The starting design was a 63-residue minibinder set against an SRPBCC family protein from Microbacteriaceae.

Target sequence: MNVFLRLTLDCEPDVAWRAIANPKVFTAVSSPWLKIVSKEQGGFPQAWIGDGPHEVSMRLFGVIPMGHQTIDVSFTQRPGGVRMMIDSGKALSGPMKMVKNWDHRMAISPTDNNQTLYRDRLVVKAGLLTPFVFIGLWTFWQIRGAKLKKLAPTWS

Starting binder: MSIDSENGRKLLAAYEAVKEIRDSDPNLEGDSPAAFFSAEGQAIQSILWDLEDILEEYYEAAL

Predicted complex (target, then binder):
Amino acid sequence: MNVFLRLTLDCEPDVAWRAIANPKVFTAVSSPWLKIVSKEQGGFPQAWIGDGPHEVSMRLFGVIPMGHQTIDVSFTQRPGGVRMMIDSGKALSGPMKMVKNWDHRMAISPTDNNQTLYRDRLVVKAGLLTPFVFIGLWTFWQIRGAKLKKLAPTWS
Amino acid sequence: MSIDSENGRKLLAAYEAVKEIRDSDPNLEGDSPAAFFSAEGQAIQSILWDLEDILEEYYEAAL
């Protein structure tokens, strides 16, 4: 099953691109439902730059341990001006290990009125548990989407 | 390749037709739970994503 988001963000595409590549925005849109903490000695980088996996820990509602995961981003730019960020990270421990292939794609493109079209696809594969994991991730993606829309006018 | 090529025009027409199906059906439109939880909704959203991928990557589309 796949989780899809398609959002118009009230900001310019360059602003949106810098925001999704910013670990602070990543943690802000997950709060308060998912607390994400870097497990690296220097903390989060200033931006995701595609330099390999970054280890994190996650807590549901700030208190329920979800284990350790990696964030492993790569970037591509399409000829039509669409920018894509791809996260191929994985769970290292905890309940998210039931997800076999993490494939999360985020596309940033301009709209006709100088706003941003944000497209997001998460591939959800957890064998027989796929429907249950899908409901949880779909719910969290709706919250993430609502926060992205709310925060976008404040970005610079 | 240009969106104005023969294949680009055909792929754009296919994309617009599938998008119209999604936008005109209450069970496939926007924030409908059926658009994400049904087999048909899953398929339509995936087809749109893949058509956008092809058009944007190979035909310089700005959709």
């Amino acid at each position: 099953m796949n989780v899809f988001l398609r959002l118009t963000l009230d900001c310019e595409p360059d602003v949106a691109w810098r925001a999704i590549a910013n670990p602070k925005v990543f943690t802000a849109v997950s709060s308060p439902w998912l607390k994400i903490v870097s497990k690296e000695q220097g903390g989060f980088p200033q931006a995701w730059i595609g330099d390999g996996p970054h280890e994190v820990s996650m807590r549901l509602f700030g208190v329920i341990p979800m284990g350790h995961q990696t964030i492993d981003v790569s970037f591509t730019q399409r000829p039509g001006g669409v920018r894509m960020m791809i996260d191929s990270g994985k769970a290292l421990s905890g309940p998210m290990k039931m997800v076999k292939n993490w494939d999360h794609r985020m596309a940033i493109s301009p709209t006709d009125n100088n706003q941003t079209l944000y497209r997001d696809r998460l591939v959800v594969k957890a064998g027989l548990l796929t429907p249950f994991v899908f409901i949880g991730l779909w719910t969290f993606w709706q919250i993430r989407g609502a926060k992205l829309k709310k925060l976008a006018p404040t970005w610079s | 390749m240009s969106i104005d090529s023969e294949n680009g025009r055909k792929l754009l027409a296919a994309y617009e037709a599938v998008k119209e199906i999604r936008d005109s059906d209450p069970n496939l439109e926007g924030d409908s739970p059926a658009a994400f939880f049904s087999a048909e909704g899953q398929a339509i959203q995936s087809i749109l994503w893949d058509l956008e991928d092809i058009l944007e990557e190979y035909y310089e589309a700005a959709l």

The binder's third helix lay across the target's strands. Its Trp49 rested on target Phe4, Arg105, Arg119, Asp120 and Arg121, while its acidic Glu52, Asp53, Glu56 and Glu57 formed salt bridges with a basic patch made of target Arg6, Arg78 and Arg119. From the second helix, binder Phe36 and Phe37 reached a hydrophobic surface around target Trp138. All structures and binding effects here were computed, not measured, and may be mistaken.

Each step edited the template, meaning the best design so far.

## Step 1: Q45V, W49F, E56V

All three edits fell in the third helix, where Gln45 touched target Phe4, Trp49 lay between target Phe4 and the arginines, and Glu56 paired with target Arg78 and Arg119. Predicted binding was weaker, and the template stayed. The variant could not be placed reliably, though a smaller ring and a lost charge were plausible costs.

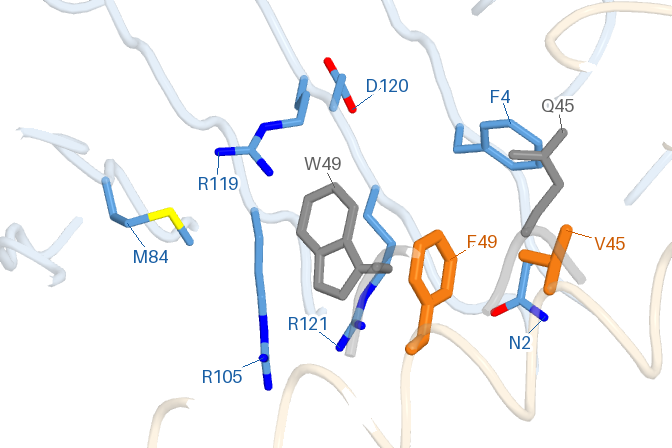
W49F and Q45V, with old side chains in gray, new ones in orange, and target residues including Phe4, Arg105 and Arg119 in blue. These views use one predicted model apiece and draw its polar contacts as dashes; the text follows the consensus of the predictions, so the two can differ.

## Step 2: R22D, Q42L, E52K

Binder Arg22 sat near the like-charged target Arg6, Gln42 hydrogen-bonded to the backbone of target Asn2, and Glu52 bridged target Arg6 and Arg119. The calculation strongly disfavored the edits and gave no dependable structure. A lysine facing those arginines would probably be repelled, and leucine's side chain cannot hydrogen-bond.

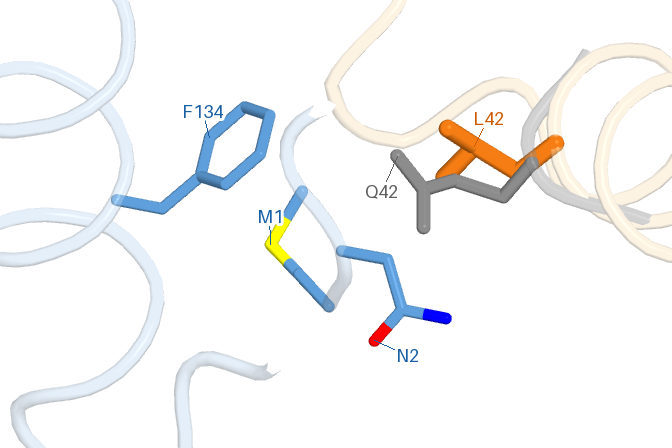
Q42L beside target Met1, Asn2 and Phe134, with the variant laid onto the earlier design's pose.

## Step 3: F36L, S46G, E56Q

In the template, Phe36 lay against target Phe4 and Trp138, Ser46 grazed target Asn2 and Phe4, and Glu56 held its salt bridges. Together the edits were predicted to be harmful. The new contacts were uncertain, but lost aromatic surface, a helix loosened by glycine or the neutralized acid could each have contributed.

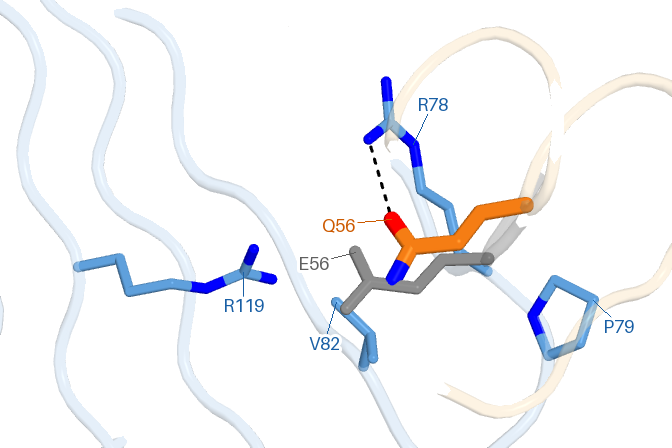
E56Q near target Arg78, Val82 and Arg119.

## Step 4: E52R, E56L, E57D

These edits replaced the binder glutamates that engaged target Arg6, Arg78 and Arg119. Predicted binding became much weaker, with no trustworthy placement. Reversing one charge and removing another likely spoiled the match to this basic surface.

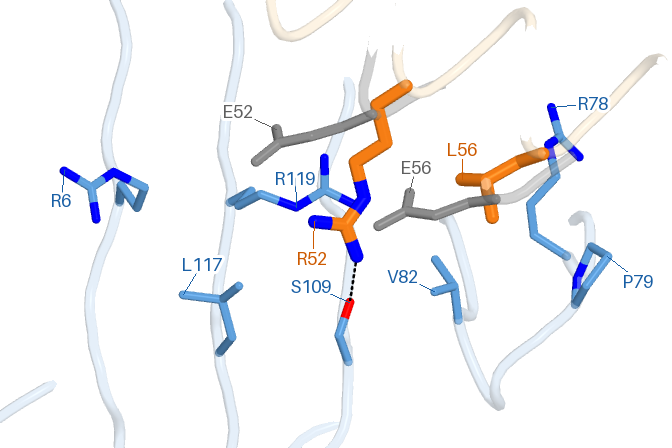
E56L and E52R among target Arg6, Arg78, Val82 and Arg119.

## Step 5: D31N, Q45N, A61K

Binder Asp31, in a loop, had no consistent partner, while Gln45 leaned on target Phe4 and Ala61 skimmed target Gly80. The calculation strongly favored this combination, which became the template.

Asn31 now rested on target Leu5 and hydrogen-bonded to the backbone of target Arg6, whereas Asn45 and Lys61 kept their predecessors' contacts. Binder Phe36 traded target Phe4 for Phe134, binder Phe37 left target Phe134 and Trp138 for Ile135, and binder Ala62 reached target Pro110. Unlike a charged aspartate, asparagine can donate a side-chain hydrogen bond to a strand's backbone. That was an attractive explanation, although D31N was not tested alone.

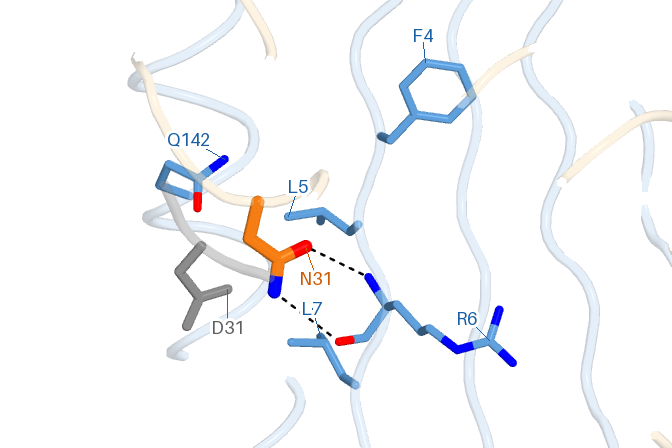
D31N beside target Leu5, Arg6 and Gln142, with the old binder laid onto the new pose.

## Step 6: P33F

Pro33, in the binder's second helix, touched target Trp138. With phenylalanine there, predicted binding was stronger, and the edit was carried forward. The new ring met both Ile135 and Trp138 of the target. A larger hydrophobic side chain probably suited this patch better, and removing proline may also have eased the backbone.

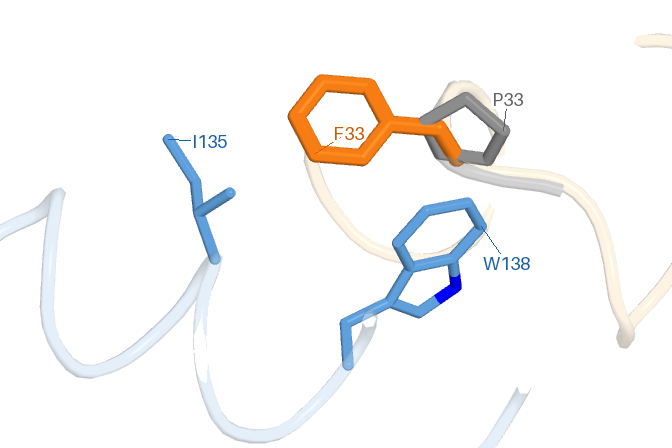
P33F against target Ile135 and Trp138.

## Step 7: K61A

Binder Lys61, which only brushed target Gly80, went back to alanine. The edit was predicted to be harmless but offered no gain, so the template kept lysine. Ala61 made the same glancing contact, and a few others shifted elsewhere. Lysine therefore seemed to have contributed little in step 5.

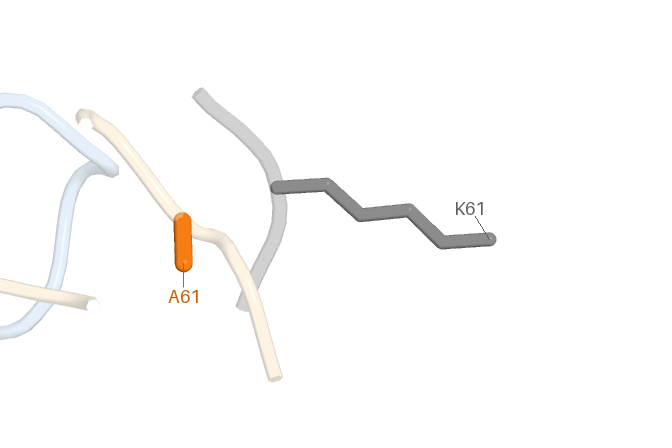
K61A, with the old binder laid onto the new pose and no target residue close enough to draw.

## Step 8: N45V, E52M, A62I

Before these edits, Asn45 contacted target Phe4, Glu52 paired with target Arg6 and Arg119, and Ala62 touched target Pro110. The set was predicted to be very harmful, and its binding geometry was unresolved. Methionine has roughly glutamate's reach but no charge, so lost salt bridges were a likely cause.

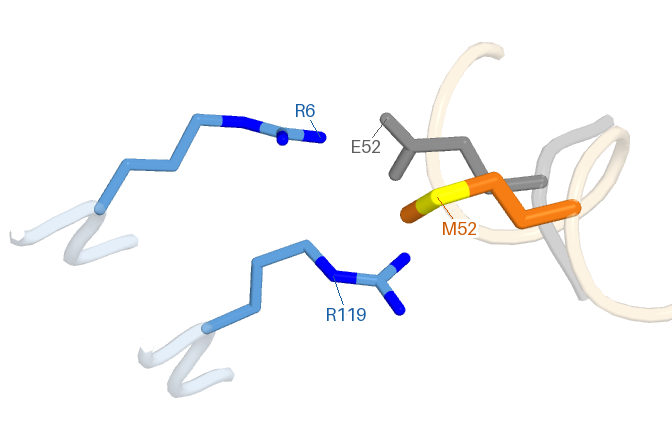
E52M near target Arg6 and Arg119, with the variant laid onto the earlier design's pose.

## Step 9: N31V, E52K, E60K

Binder Asn31 held the target strand at Leu5 and Arg6 and made backbone hydrogen bonds to target Trp138 and Gln142. Glu52 bridged its arginines, and Glu60 just reached target Pro79 and Gly80. Predicted binding was far weaker after the edits. No reliable pose emerged, but valine lacks the amide, and the added lysines presumably suited the basic surface poorly.

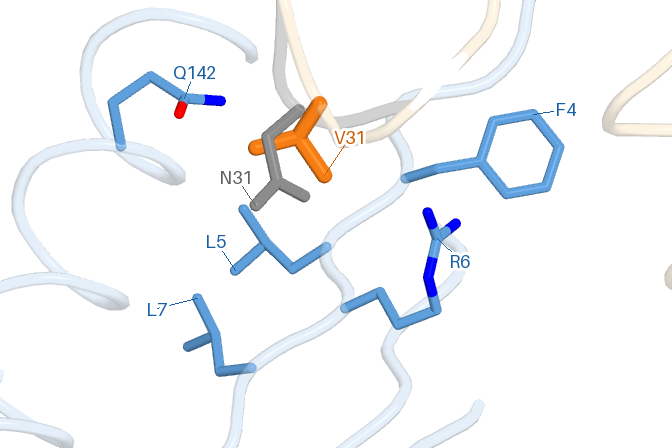
N31V beside target Leu5, Arg6 and Gln142.

## Step 10: G30S, F33I, E57D

Binder Gly30 grazed target Phe4, Phe33 covered target Ile135 and Trp138, and Glu57 paired with target Arg78. The calculation was about indifferent to the edits, and the template stood. Ser30 remained marginal, Ile33 touched only Trp138, and Asp57 lay against Arg78 without a salt bridge. Neither that bridge nor Phe33's reach to Ile135 appeared essential.

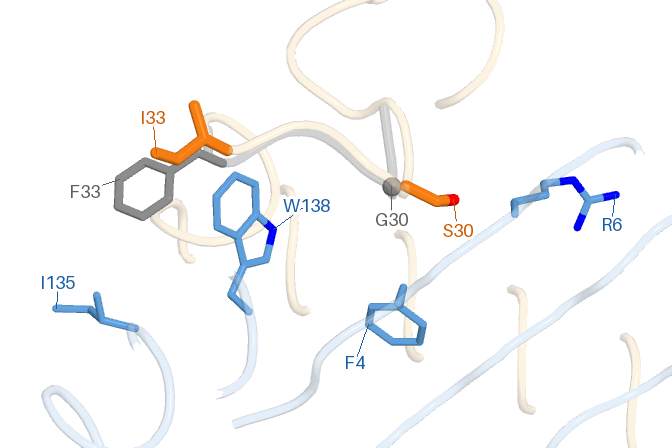
F33I and G30S with target Phe4, Arg6, Ile135 and Trp138.

## Step 11: F33L, D53G, A62K

Binder Phe33 was edited again, along with Asp53, which bridged to target Arg78, and Ala62, which sat on target Pro110. Predicted binding was essentially unchanged, and nothing was carried forward. Leu33 kept target Trp138, Gly53 nearly lost touch with Arg78, and Lys62 moved onto target Gly80. An aliphatic side chain again seemed sufficient at position 33, though new binder contacts with target Asn2 and Phe134 may have offset losses.

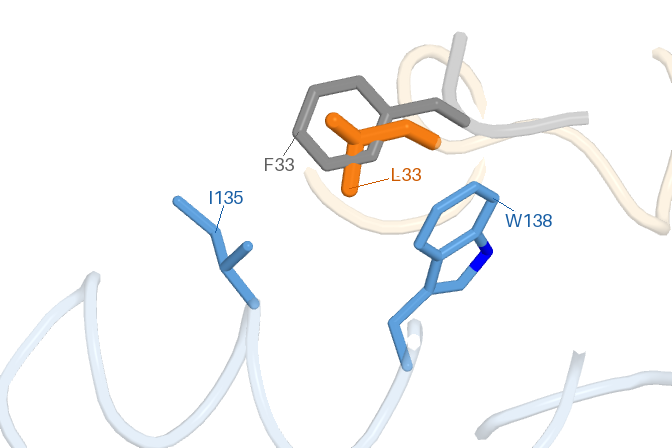
F33L beside target Ile135 and Trp138.

## Step 12: N31W, E52D, A62H

The residues replaced were Asn31 at the target's Leu5 and Arg6, Glu52 at its Arg6 and Arg119, and Ala62 at its Pro110. The variant was heavily disfavored by the calculation and could not be positioned with confidence. Tryptophan may have been too bulky beside the strand, and aspartate, despite keeping the charge, may have been too short to span the arginines.

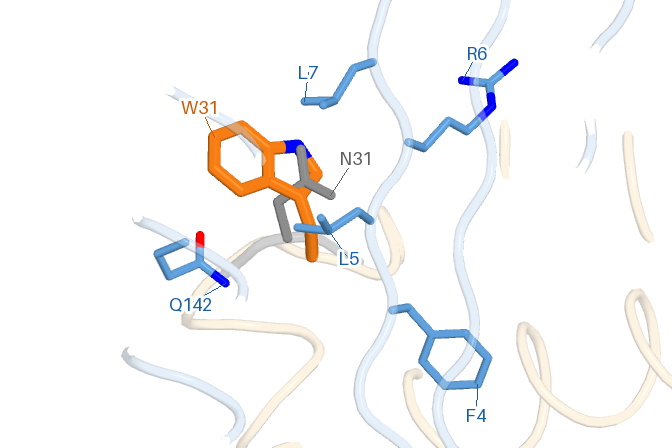
N31W near target Leu5, Arg6 and Gln142.

## Step 13: E29D, K61A, A62V

Among these binder loop residues, Glu29 had no lasting target contact, Lys61 brushed target Gly80, and Ala62 touched target Pro110. The edits were predicted to be helpful and entered the template. Val62 nestled against target Gly80, Val82 and Pro110, while Asp29 stayed unengaged and Ala61 peripheral. Binder Ser46 also gained a hydrogen bond to target Asn2. Since K61A alone had been neutral, valine's added hydrophobic contact was the likeliest cause, though it was not isolated.

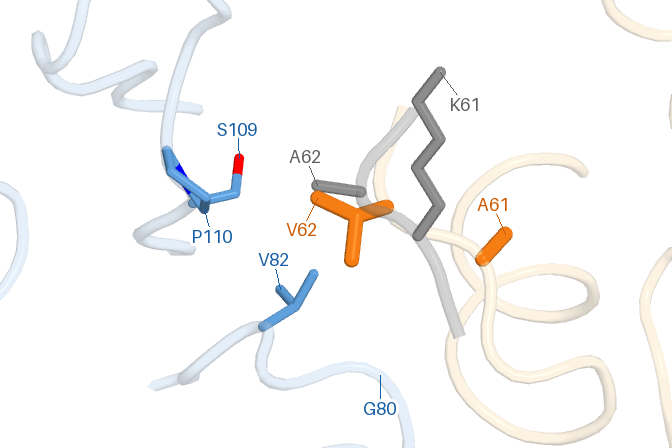
A62V and K61A with target Gly80, Val82, Ser109 and Pro110.

## Step 14: F36D

Binder Phe36 sat among target Met1, Val3, Phe134 and Trp138. Changing it to aspartate weakened predicted binding, so phenylalanine stayed. Asp36 touched and hydrogen-bonded to Trp138 but lost the other partners. The polar bond apparently could not repay the loss of a ring in such nonpolar surroundings.

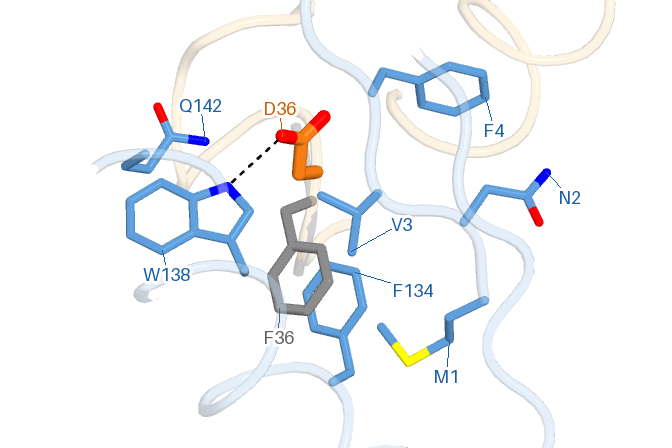
F36D among target Met1, Val3, Phe134 and Trp138.

## Step 15: N31L, W49Y, E56M

In the template, Asn31 bonded to the backbone of target Arg6, Trp49 spread over the strands, and Glu56 paired with target Arg78 and Arg119. The calculation disfavored the edits by a wide margin. Leu31 kept target Leu5 but not the Arg6 bond, Tyr49 lost target Arg105 and Asp120, and Met56 lay on target Val82 and Leu117 without salt bridges. Nonpolar contact seemed a poor substitute for the polar interactions, and the smaller ring may have added to the cost.

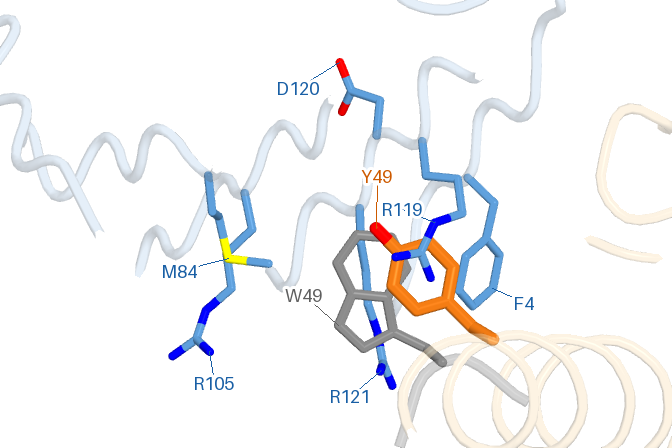
W49Y with target Phe4, Arg105, Arg119, Asp120 and Arg121.

## Step 16: N31D, Q42S, E56Q

Binder Asn31 and Gln42 hydrogen-bonded to the target backbone at Arg6 and Asn2, respectively, and Glu56 engaged target Arg78 and Arg119. Much weaker binding was predicted for the variant, with no dependable arrangement. The edits plausibly removed both holds on the strand as well as the salt bridges.

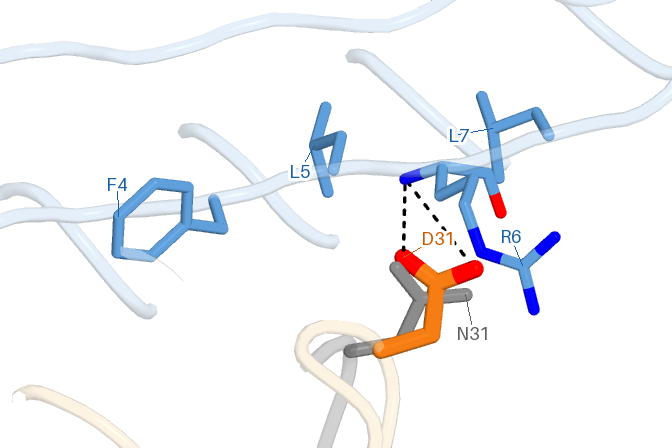
N31D beside target Phe4, Leu5, Arg6 and Leu7.

## Step 17: F33P, Q42S, E60D

Binder Phe33 rested on target Ile135 and Trp138, Gln42 bonded to target Asn2, and Glu60 skimmed target Pro79 and Gly80. This combination was predicted to be very harmful. Pro33 kept only Trp138, Ser42 lost the bond and merely grazed target Phe4, and Asp60 settled on Pro79. Undoing step 6 probably explained part of the loss, and serine's short reach may have compounded it.

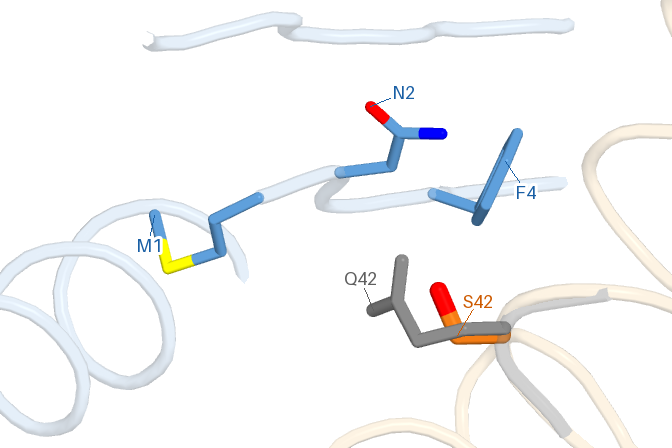
Q42S near target Met1, Asn2 and Phe4.

## The final design

The best design overall was the template from step 13, which differed from the start by E29D, D31N, P33F, Q45N and A62V. Its interface was modelled with confidence, and its predicted binding was far stronger than the starting design's.

Final binder: MSIDSENGRKLLAAYEAVKEIRDSDPNLDGNSFAAFFSAEGQAINSILWDLEDILEEYYEAVL

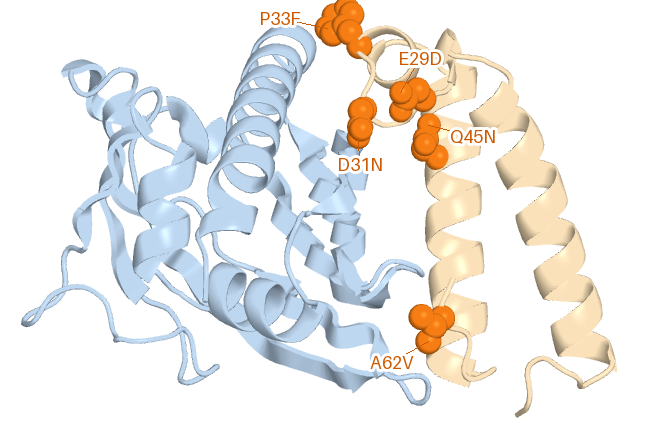
The whole final complex, with the target in pale blue, the binder in pale orange, and side chains that differ from the start as orange spheres.

## What the target wanted

The predictions favored long acidic side chains at binder positions 52 and 56, facing target Arg6, Arg78 and Arg119, with a broad tryptophan at 49. They also favored amides able to hydrogen-bond to the target's first strand, namely binder Asn31 and Gln42. Every variant that replaced one of these five residues was disfavored, though always alongside other edits, so their individual importance remained an inference.

Single edits supported hydrophobic side chains near target Trp138, where phenylalanine was favored over aspartate at binder position 36 and over proline at 33. Leucine and isoleucine also appeared acceptable at 33, and valine at 62 seemed to suit target Val82 and Pro110. Binder positions 30, 53, 57 and 61 tolerated some change. The predictions argued against positive or uncharged replacements for the central glutamates, a charge in the hydrophobic patch, a smaller ring at 49, and giving up the amides that held the target's backbone.